# A minibinder on the helices and strands of a NIPSNAP protein

The surface covered by this minibinder belonged to a NIPSNAP protein from Nocardia, possibly one domain of it. It ran from a helix bearing tyrosines and an arginine, across an alanine-rich patch, to a neighboring strand. Every structure and every effect on binding described here was computed, not measured.

Target sequence: MSAAAVSAAPVHVLDRVILPAERVESWLRAWRRDYLPGAVQRGLRAPHVWRAHHDPDSVELHISWELPGIYEFYGMRGAAAADPAVARFWAETDAIAVARERQVMAVQEEAL

Starting binder, 84 residues: SEEERFARIIRQEEQIAINMVRRLGAARGISEEEVRAAIAEIKETFRRYGDKGLLEEVTQEILRRLMRSSLPVLRAAARPFAGL

Here is the predicted structure of the unmutated complex.
Amino acid sequence: MSAAAVSAAPVHVLDRVILPAERVESWLRAWRRDYLPGAVQRGLRAPHVWRAHHDPDSVELHISWELPGIYEFYGMRGAAAADPAVARFWAETDAIAVARERQVMAVQEEAL
Amino acid sequence: SEEERFARIIRQEEQIAINMVRRLGAARGISEEEVRAAIAEIKETFRRYGDKGLLEEVTQEILRRLMRSSLPVLRAAARPFAGL
């Protein structure tokens, strides 16, 4: 059987990052300085940042992005993998974060 | 062709995972045996799951499995690139 099907729908990416509350401001400064410009250059677009309570000592950040489609997503990943600053940024994040994950989502047709 | 493009993307993702394990192994002095075991697991995971479903579903499933590997070097190498 041939390769799996490829979706042409827009791709949304959600980063969830749980940080100690006292680290959130400095992390956001580092994210804006060290991650965001490269992310935009690689095709991650329309960032929105939300803050949610996690517990008294930590904050959950949600960062959403868009890309036009799955090929642009994988082109972005390839460029990110070639840039050691990206791996360094996430390693530094993992040294202080309680948890993080990324989800990749497509629009669900017929949901509304 | 779309099949060739899909296959190229999957090979790219496999190579990214392999490179991460090699880089981490070198940086942390992980034994060559553990690194080879991790690379073999990467290759088997991509072989088993690399051509099923939608492209975003395939690589998410692969990443989920690599992040749950019993090999510490593989889990450690896969995690920073989950957020690429």
């Amino acid at each position: 059987m041939s390769a799996a099907a490829v979706s042409a729908a827009p791709v949304h990416v959600l980063d969830r990052v749980i940080l100690p509350a006292e680290r959130v401001e400095s992390w956001l400064r580092a994210w804006r300085r060290d991650y965001l410009p490269g992310a935009v250059q690689r095709g991650l677009r329309a960032p929105h940042v939300w803050r949610a309570h996690h517990d008294p000592d930590s904050v959950e950040l949600h960062i959403s992005w868009e890309l036009p489609g799955i090929y642009e997503f994988y082109g972005m990943r390839g460029a990110a993998a070639a840039d050691p600053a990206v791996a360094r940024f996430w390693a530094e994040t993992d040294a202080i974060a309680v948890a993080r994950e990324r989800q990749v989502m497509a629009v669900q047709e017929e949901a509304l | 062709s779309e099949e060739e493009r899909f296959a190229r993307i999957i090979r790219q993702e496999e190579q990214i995972a392999i490179n991460m394990v090699r880089r981490l192994g070198a940086a942390r002095g992980i034994s060559e045996e553990e690194v080879r075991a991790a690379i073999a697991e990467i290759k088997e995971t991509f072989r088993r799951y690399g051509d099923k479903g939608l492209l975003e579903e395939v690589t998410q499933e692969i990443l989920r499995r690599l992040m749950r590997s019993s090999l510490p070097v593989l889990r450690a190498a896969a995690r920073p690139f989950a957020g690429l």

We will follow the designs in order, each built on and compared with the current lead, which at first was the starting binder. Changes always refer to binder residues.

## The rim and the first helix

The first design carried Q12L+L54F. Binder Q12, in helix 1, had hydrogen-bonded to the backbone of target Y74, and loop residue L54 had grazed target V6. Predicted binding stayed about the same, and the starting binder remained the current lead. L12 made no lasting contact, while F54 rested on target A5. Either the hydrogen bond mattered little or the new packing offset its loss.

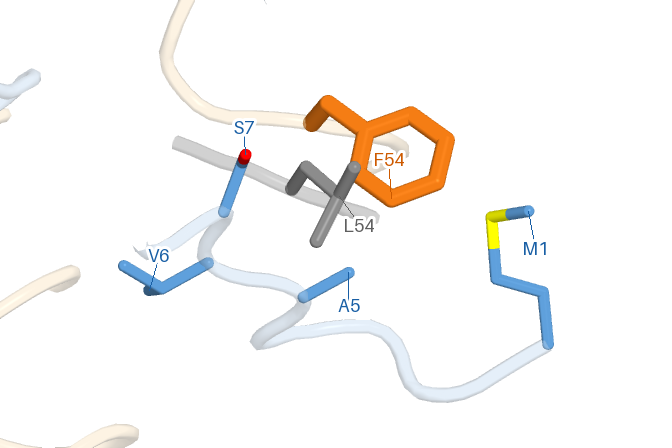
L54F near target M1, A5, V6 and S7, with the old side chain gray, the new one orange and target residues blue. These views use one predicted model apiece and draw its polar contacts as dashes; the text follows the consensus of the predictions, so the two can differ.

Next came E2W+E3S+R79A. Binder E2 had hydrogen-bonded to target Y71, E3 had no regular partner, and R79, in helix 4, had formed a salt bridge with target D94 and hydrogen bonds with target R100. Computed binding hardly moved, so the changes were not kept. W2 and A79 only brushed target Y71 and R100, respectively. Perhaps the old arginine's bonds had been offset by repulsion from the likewise positive R100.

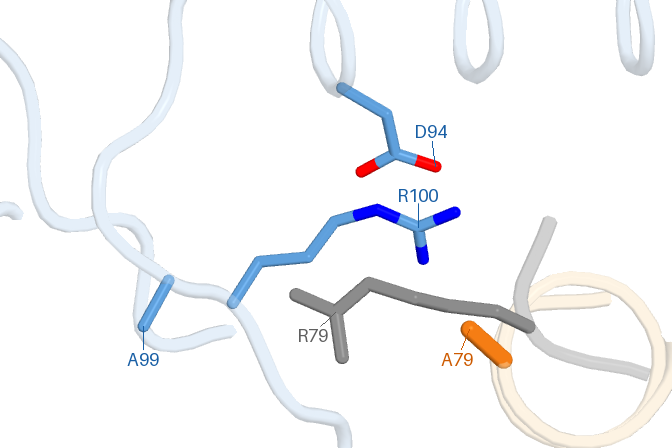
R79A beside target D94, A99 and R100.

E13Y+G83Y introduced two tyrosines. Binder E13, in helix 1, had lain against target Y74 and R77, forming a salt bridge with the latter, and the backbone of G83, in helix 4, had hydrogen-bonded to target W90. The pair was predicted to weaken binding greatly and was dropped. The binder could not be placed reliably, so a lost charge pair and crowding at position 83 were only possible explanations.

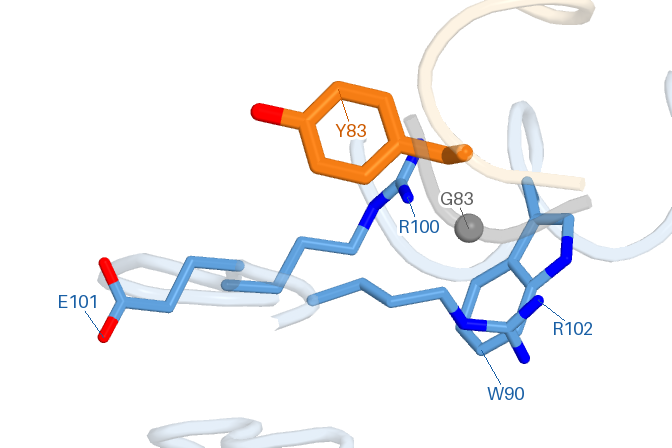
G83Y with target W90, R100, E101 and R102.

E13R+L54R+E56D reversed the charge facing target R77 and altered two binder loop residues, L54 near target V6 and E56 against target I70. Modelled binding was far weaker, again without a trustworthy arrangement of the complex. Repulsion between two arginines was a plausible cause, though the loop changes could have contributed.

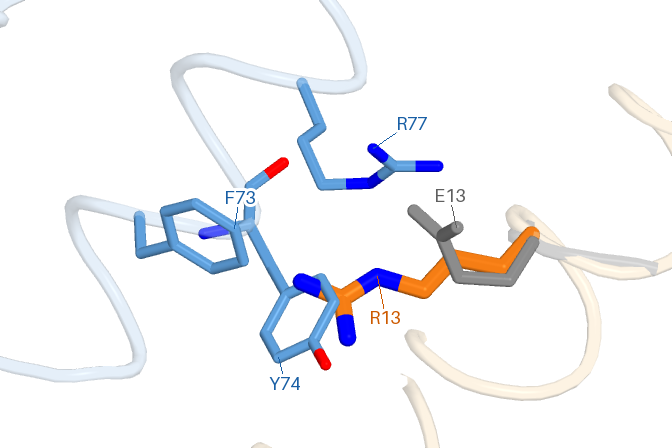
E13R laid onto the earlier design's pose, with target F73, Y74 and R77.

In I9F+E13Y, aromatic rings replaced binder I9, which had leaned on target Y71 and Y74, and the glutamate paired with target R77. This was predicted to weaken binding sharply, and no dependable contacts could be read. The three designs without a clear placement had all lost E13, which pointed to that residue without isolating it.

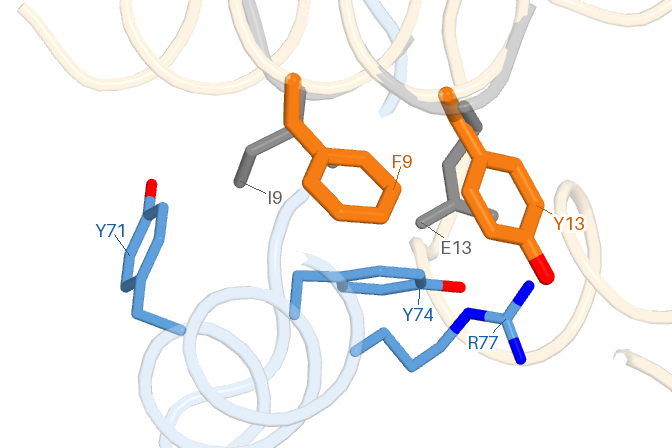
I9F+E13Y laid onto the earlier design's pose, with target Y71, Y74 and R77.

## The C-terminal segment and helix 1

R79W+P80I changed neighbors in helix 4: the arginine that had bonded with target D94 and R100, and a proline that had skimmed target R100. It was predicted to strengthen binding and became the current lead. W79 kept a backbone hydrogen bond to target R100 and lay against it, while I80 reached target A87. Added nonpolar contact and relief of charge repulsion probably outweighed the lost salt bridge, although neither change could be credited alone.

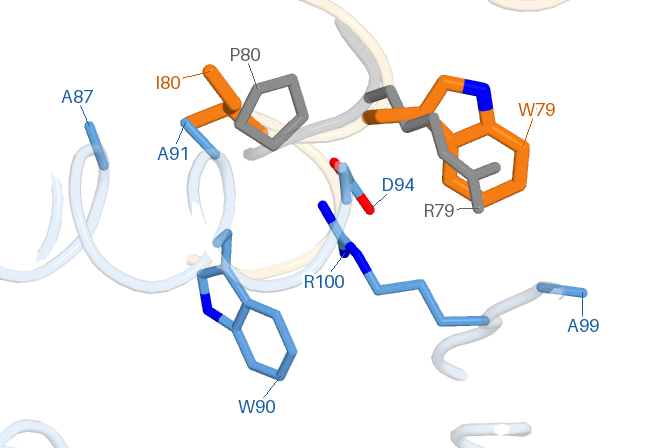
R79W+P80I among target A87, W90, A91, D94 and R100.

On that background came I9L+E13H+G83Q. Binder I9 had touched target Y71 and Y74, E13 had paired with target R77, and the G83 backbone had bonded to target W90 and R102. Predicted binding fell steeply. L9 retained both tyrosine contacts, but H13 lost R77, and Q83 lost W90 while engaging target R100 and the R102 backbone. Binder L55 and W79 also lost backbone hydrogen bonds, suggesting a disturbance across the interface.

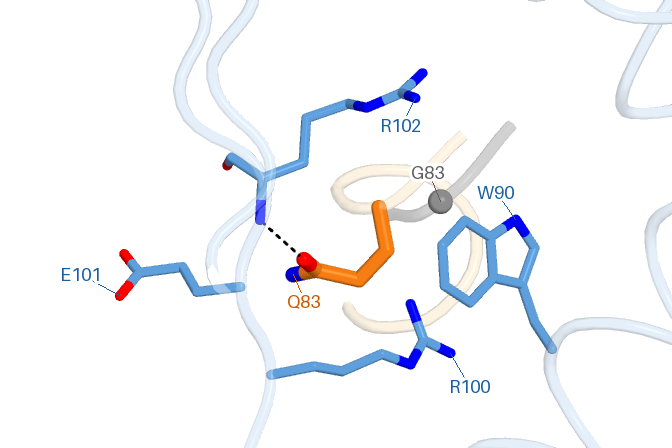
G83Q alongside target W90, R100, E101 and R102.

R23M+L84R altered binder R23, in helix 1 and just within reach of target A81, and the terminal L84, which had covered target A80 and A81. The prediction was much weaker binding. M23 had no consistent contact, while R84 stayed on both alanines and added a backbone hydrogen bond to target Y35. The contacts did not explain so large a loss, but placing a charge on nonpolar alanines may have been costly.

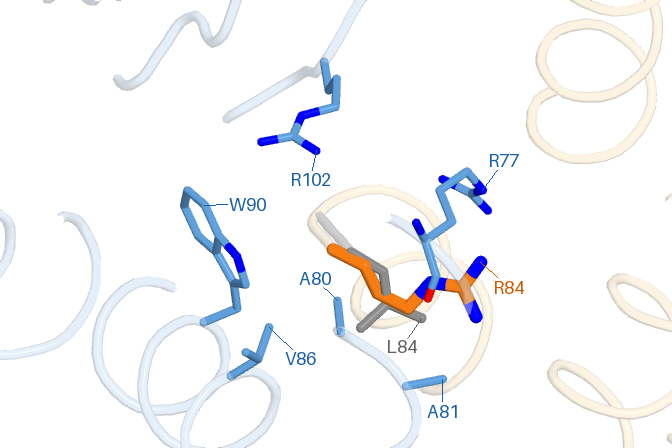
L84R with target R77, A80, A81, V86 and W90.

F6E+F81M replaced two binder phenylalanines. F6, in helix 1, had made no persistent contact, and F81 had bonded through its backbone to target R77. Together they were predicted to strengthen binding, and this design took over as the current lead. E6 lightly touched target Y71, and M81 preserved the backbone bond. Binder I80 also reached target A91, and G83 gained a backbone hydrogen bond to target Y35, so helix 4 may have settled more snugly.

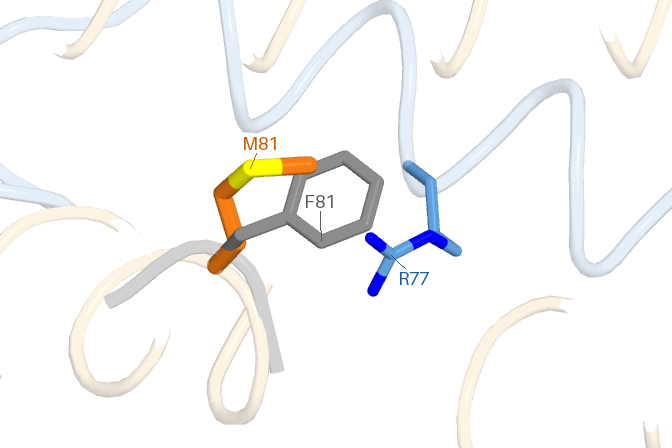
F81M next to target R77.

E13D+L63M shortened the binder's acidic side chain on target Y74 and R77 and replaced a helix 3 leucine at the fringe of R77. Binding was predicted to weaken. D13 kept the salt bridge but no longer lay on Y74, M63 remained marginal, and binder I80 lost target A91. Charge alone therefore seemed insufficient at position 13, where glutamate's extra methylene may have supplied useful reach.

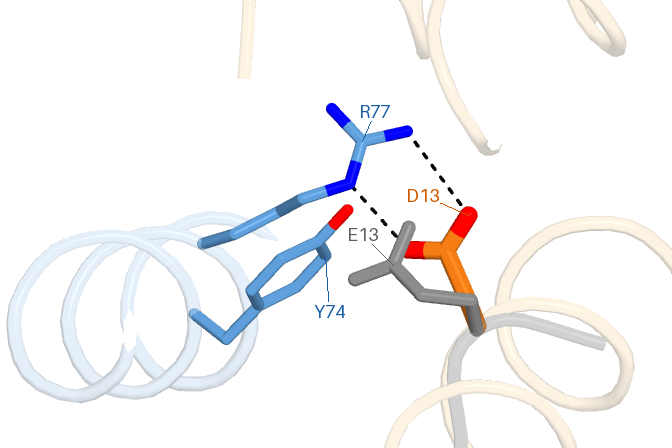
E13D facing target Y74 and R77.

## The central loop and the helices around it

The next design combined E6D+E56L+W79F. Binder E6 had grazed target Y71, E56 had rested on target I70, and W79 had lain along target R100. The combination was predicted to strengthen binding, and all three changes entered the current lead. D6 hydrogen-bonded to Y71, F79 kept the backbone bond to R100, and L56 nestled among target V6, I70, V104, M105 and A106. Binder Q60 also gained a hydrogen bond to the backbone of target V104. Leucine plausibly suited this hydrophobic cluster because burying a carboxylate means stripping away its water, though the change was never tested alone.

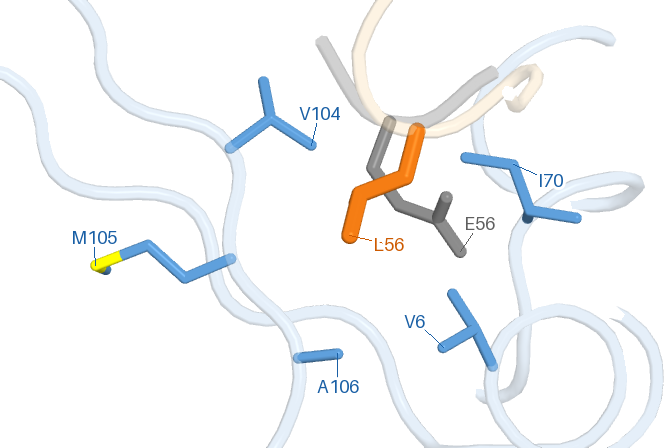
E56L among target V6, I70, V104, M105 and A106.

L56N+I80Y exchanged the leucine in that cluster and the isoleucine on target A87 and A91. Computed binding was far weaker. N56 touched only target V6 and I70, and Y80 lay against target W90 in place of the alanines. A polar amide probably matched the cluster poorly, and the ring may have been too large for the isoleucine's site.

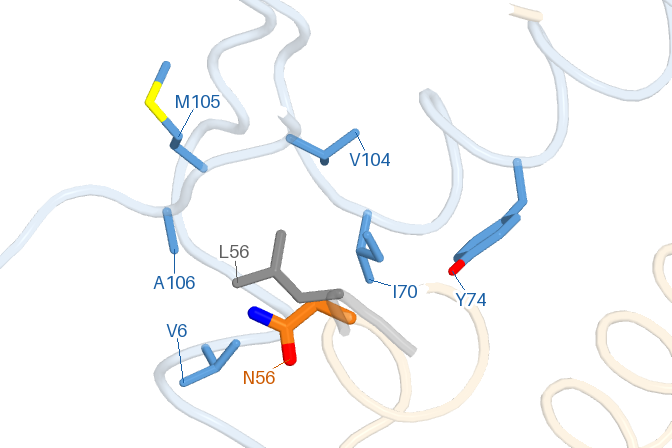
L56N with target V6, I70, Y74, V104, M105 and A106.

E13W+I80Q changed the binder's partners for target Y74 and R77 and for target A87 and A91. It was predicted to weaken binding severely. W13 lay against R77 without a salt bridge, and Q80 left the alanines for faint contact with target D94 and R100. Binder L55 also lost its backbone bond to target Y74, so the penalty may have had several sources.

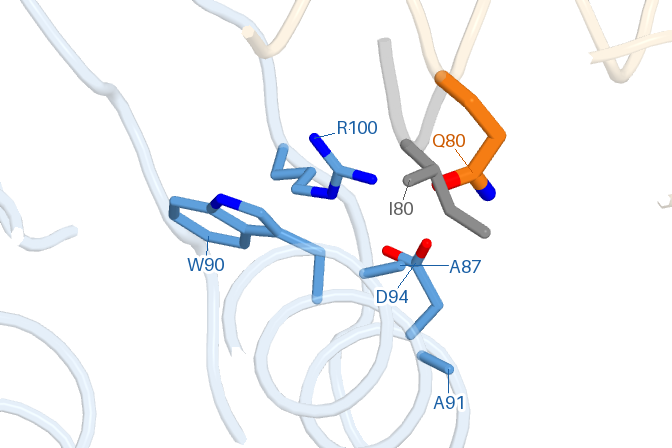
I80Q near target A87, W90, A91, D94 and R100.

E13I+L55F+A82G involved three regions of the binder. E13 had paired with target R77, L55 had lain on target Y71 and Y74 with a backbone hydrogen bond to the latter, and the A82 backbone had bonded to target R102. Modelled binding weakened. I13 retained only Y74, F55 shifted to target A3 and V6, and G82 lost its hydrogen bond. Binder L54 moved onto the two tyrosines, perhaps cushioning those losses.

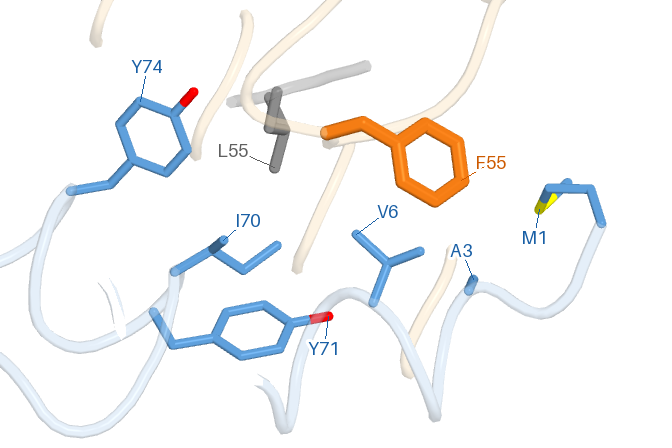
L55F amid target A3, V6, I70, Y71 and Y74.

R28E+L55Q reversed a helix 1 charge that had brushed target A91 and put an amide in place of the leucine on target Y71 and Y74. The pair was predicted to weaken binding. E28 found no stable partner, and Q55 kept the backbone bond but ceded the tyrosine packing to binder L54. Binder L56 also lost target M105, consistent with a less favorable seating of the loop.

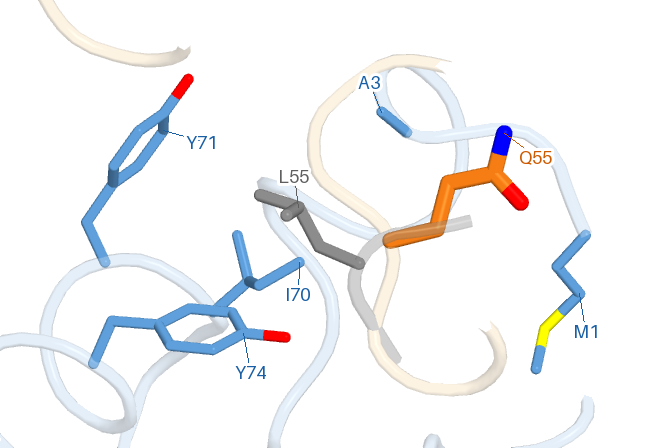
L55Q beside target A3, I70, Y71 and Y74.

## The alanine patch and the tyrosines

I16W+I80W+A82Y placed large rings where binder I16 had touched target A81, I80 had covered target A87 and A91, and A82 had bonded to target R102. Predicted binding dropped greatly. W16 met target R77 and A81, W80 kept only A87, and Y82 retained its bond while reaching target F73. Meanwhile, binder M20 lost target A87 and binder L55 lost its backbone bond to target Y74. The extra bulk probably displaced existing interactions.

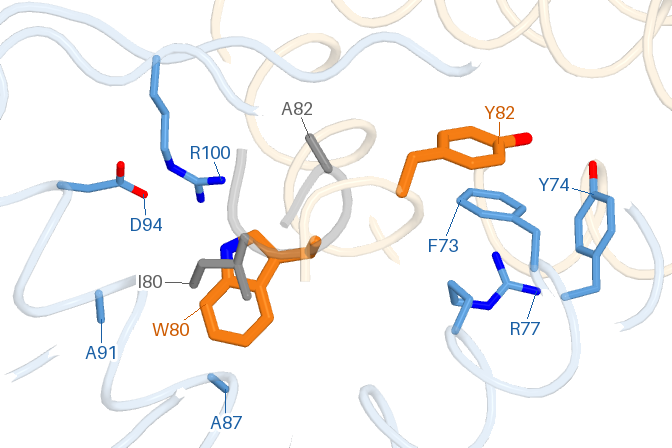
I80W+A82Y with target F73, Y74, R77, A87, A91 and R100.

Then came E13I+G83S+L84W. Binder E13 had held target R77, the G83 backbone had bonded to target Y35, W90 and R102, and L84 had sat on target A80 and A81. This design was predicted to weaken binding by a wide margin. I13 lost the salt bridge, S83 bonded to target R100 and R102 but lost Y35 and W90, and W84 stayed on the alanines. The earlier design containing E13I had suffered less, hinting at an added cost from the C-terminal changes.

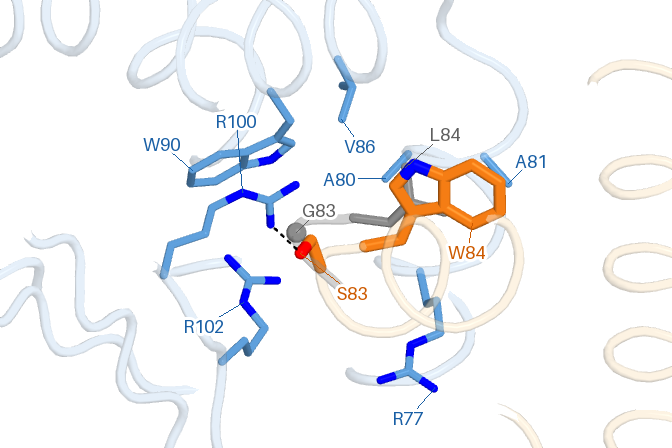
G83S+L84W among target A80, A81, W90, R100 and R102.

I9V+I80M replaced two binder isoleucines, one on target Y71 and Y74, the other on target A87 and A91. Computed binding was essentially unchanged, and the current lead stayed. V9 held both tyrosines, while M80 made only glancing contacts. Gains elsewhere, including a hydrogen bond from binder Q12 to the backbone of target Y74, may have compensated for the looser packing.

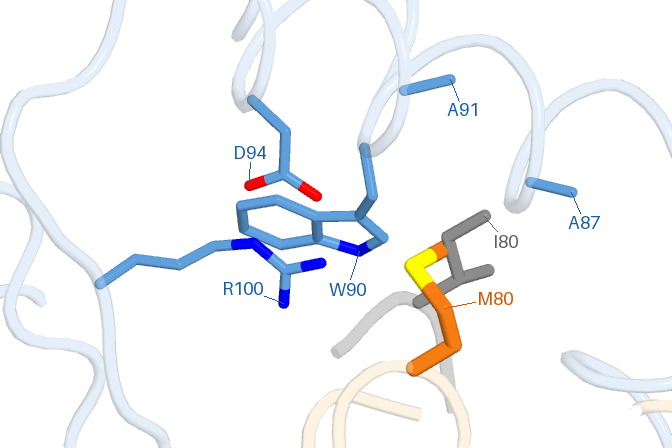
I80M near target A87, W90, A91, D94 and R100.

L54N+L55F+L63V exchanged three binder leucines: L54 on target A3, L55 on target Y71 and Y74, and L63 at the edge of target R77. The changes were predicted to weaken binding. N54 and V63 made no sustained contact, and F55 lay against target I70, Y71 and Y74 but lacked the backbone hydrogen bond. Both designs with F55 lost that bond, suggesting that the ring shifted the loop.

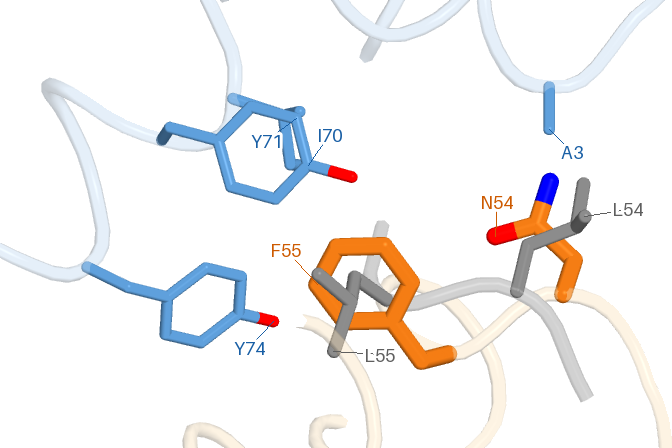
L54N+L55F with target A3, I70, Y71 and Y74.

## What this surface wanted from a binder

The best design overall was the one produced by E6D+E56L+W79F. It differed from the start by F6D+E56L+R79F+P80I+F81M and was predicted to bind far more strongly, with a confidently modelled interface.

Final binder: SEEERDARIIRQEEQIAINMVRRLGAARGISEEEVRAAIAEIKETFRRYGDKGLLLEVTQEILRRLMRSSLPVLRAAAFIMAGL

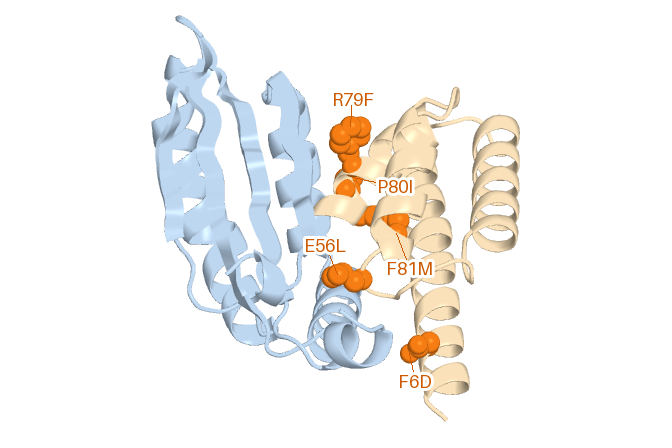
The whole final complex, with the target pale blue, the binder pale orange and side chains that differ from the start as orange spheres.

The predictions favored glutamate at binder position 13, long enough to lie on target Y74 while pairing with target R77. Every design that replaced it fared worse, even with aspartate, although each carried other changes. Nearby, they favored an aliphatic side chain at binder position 9, against target Y71 and Y74.

In the binder's loop, they favored two leucines: L55 on those tyrosines, with its backbone bonded to Y74, and L56 in the hydrophobic cluster around target I70 and V104. Designs with phenylalanine or glutamine at 55, or asparagine at 56, were predicted to bind more weakly.

At the binder's C-terminus, the predictions favored a medium-sized nonpolar residue at 80, by target A87 and A91, glycine at 83, and leucine at 84, on target A80 and A81. Binder positions 79, 81, 82 and 83 attached through backbone hydrogen bonds, and 79 accepted an aromatic ring with no need for a salt bridge. The features to avoid here, as far as combined changes could show, were large rings or a polar group at 80, a side chain at 83, and positive charge or extra bulk at 84.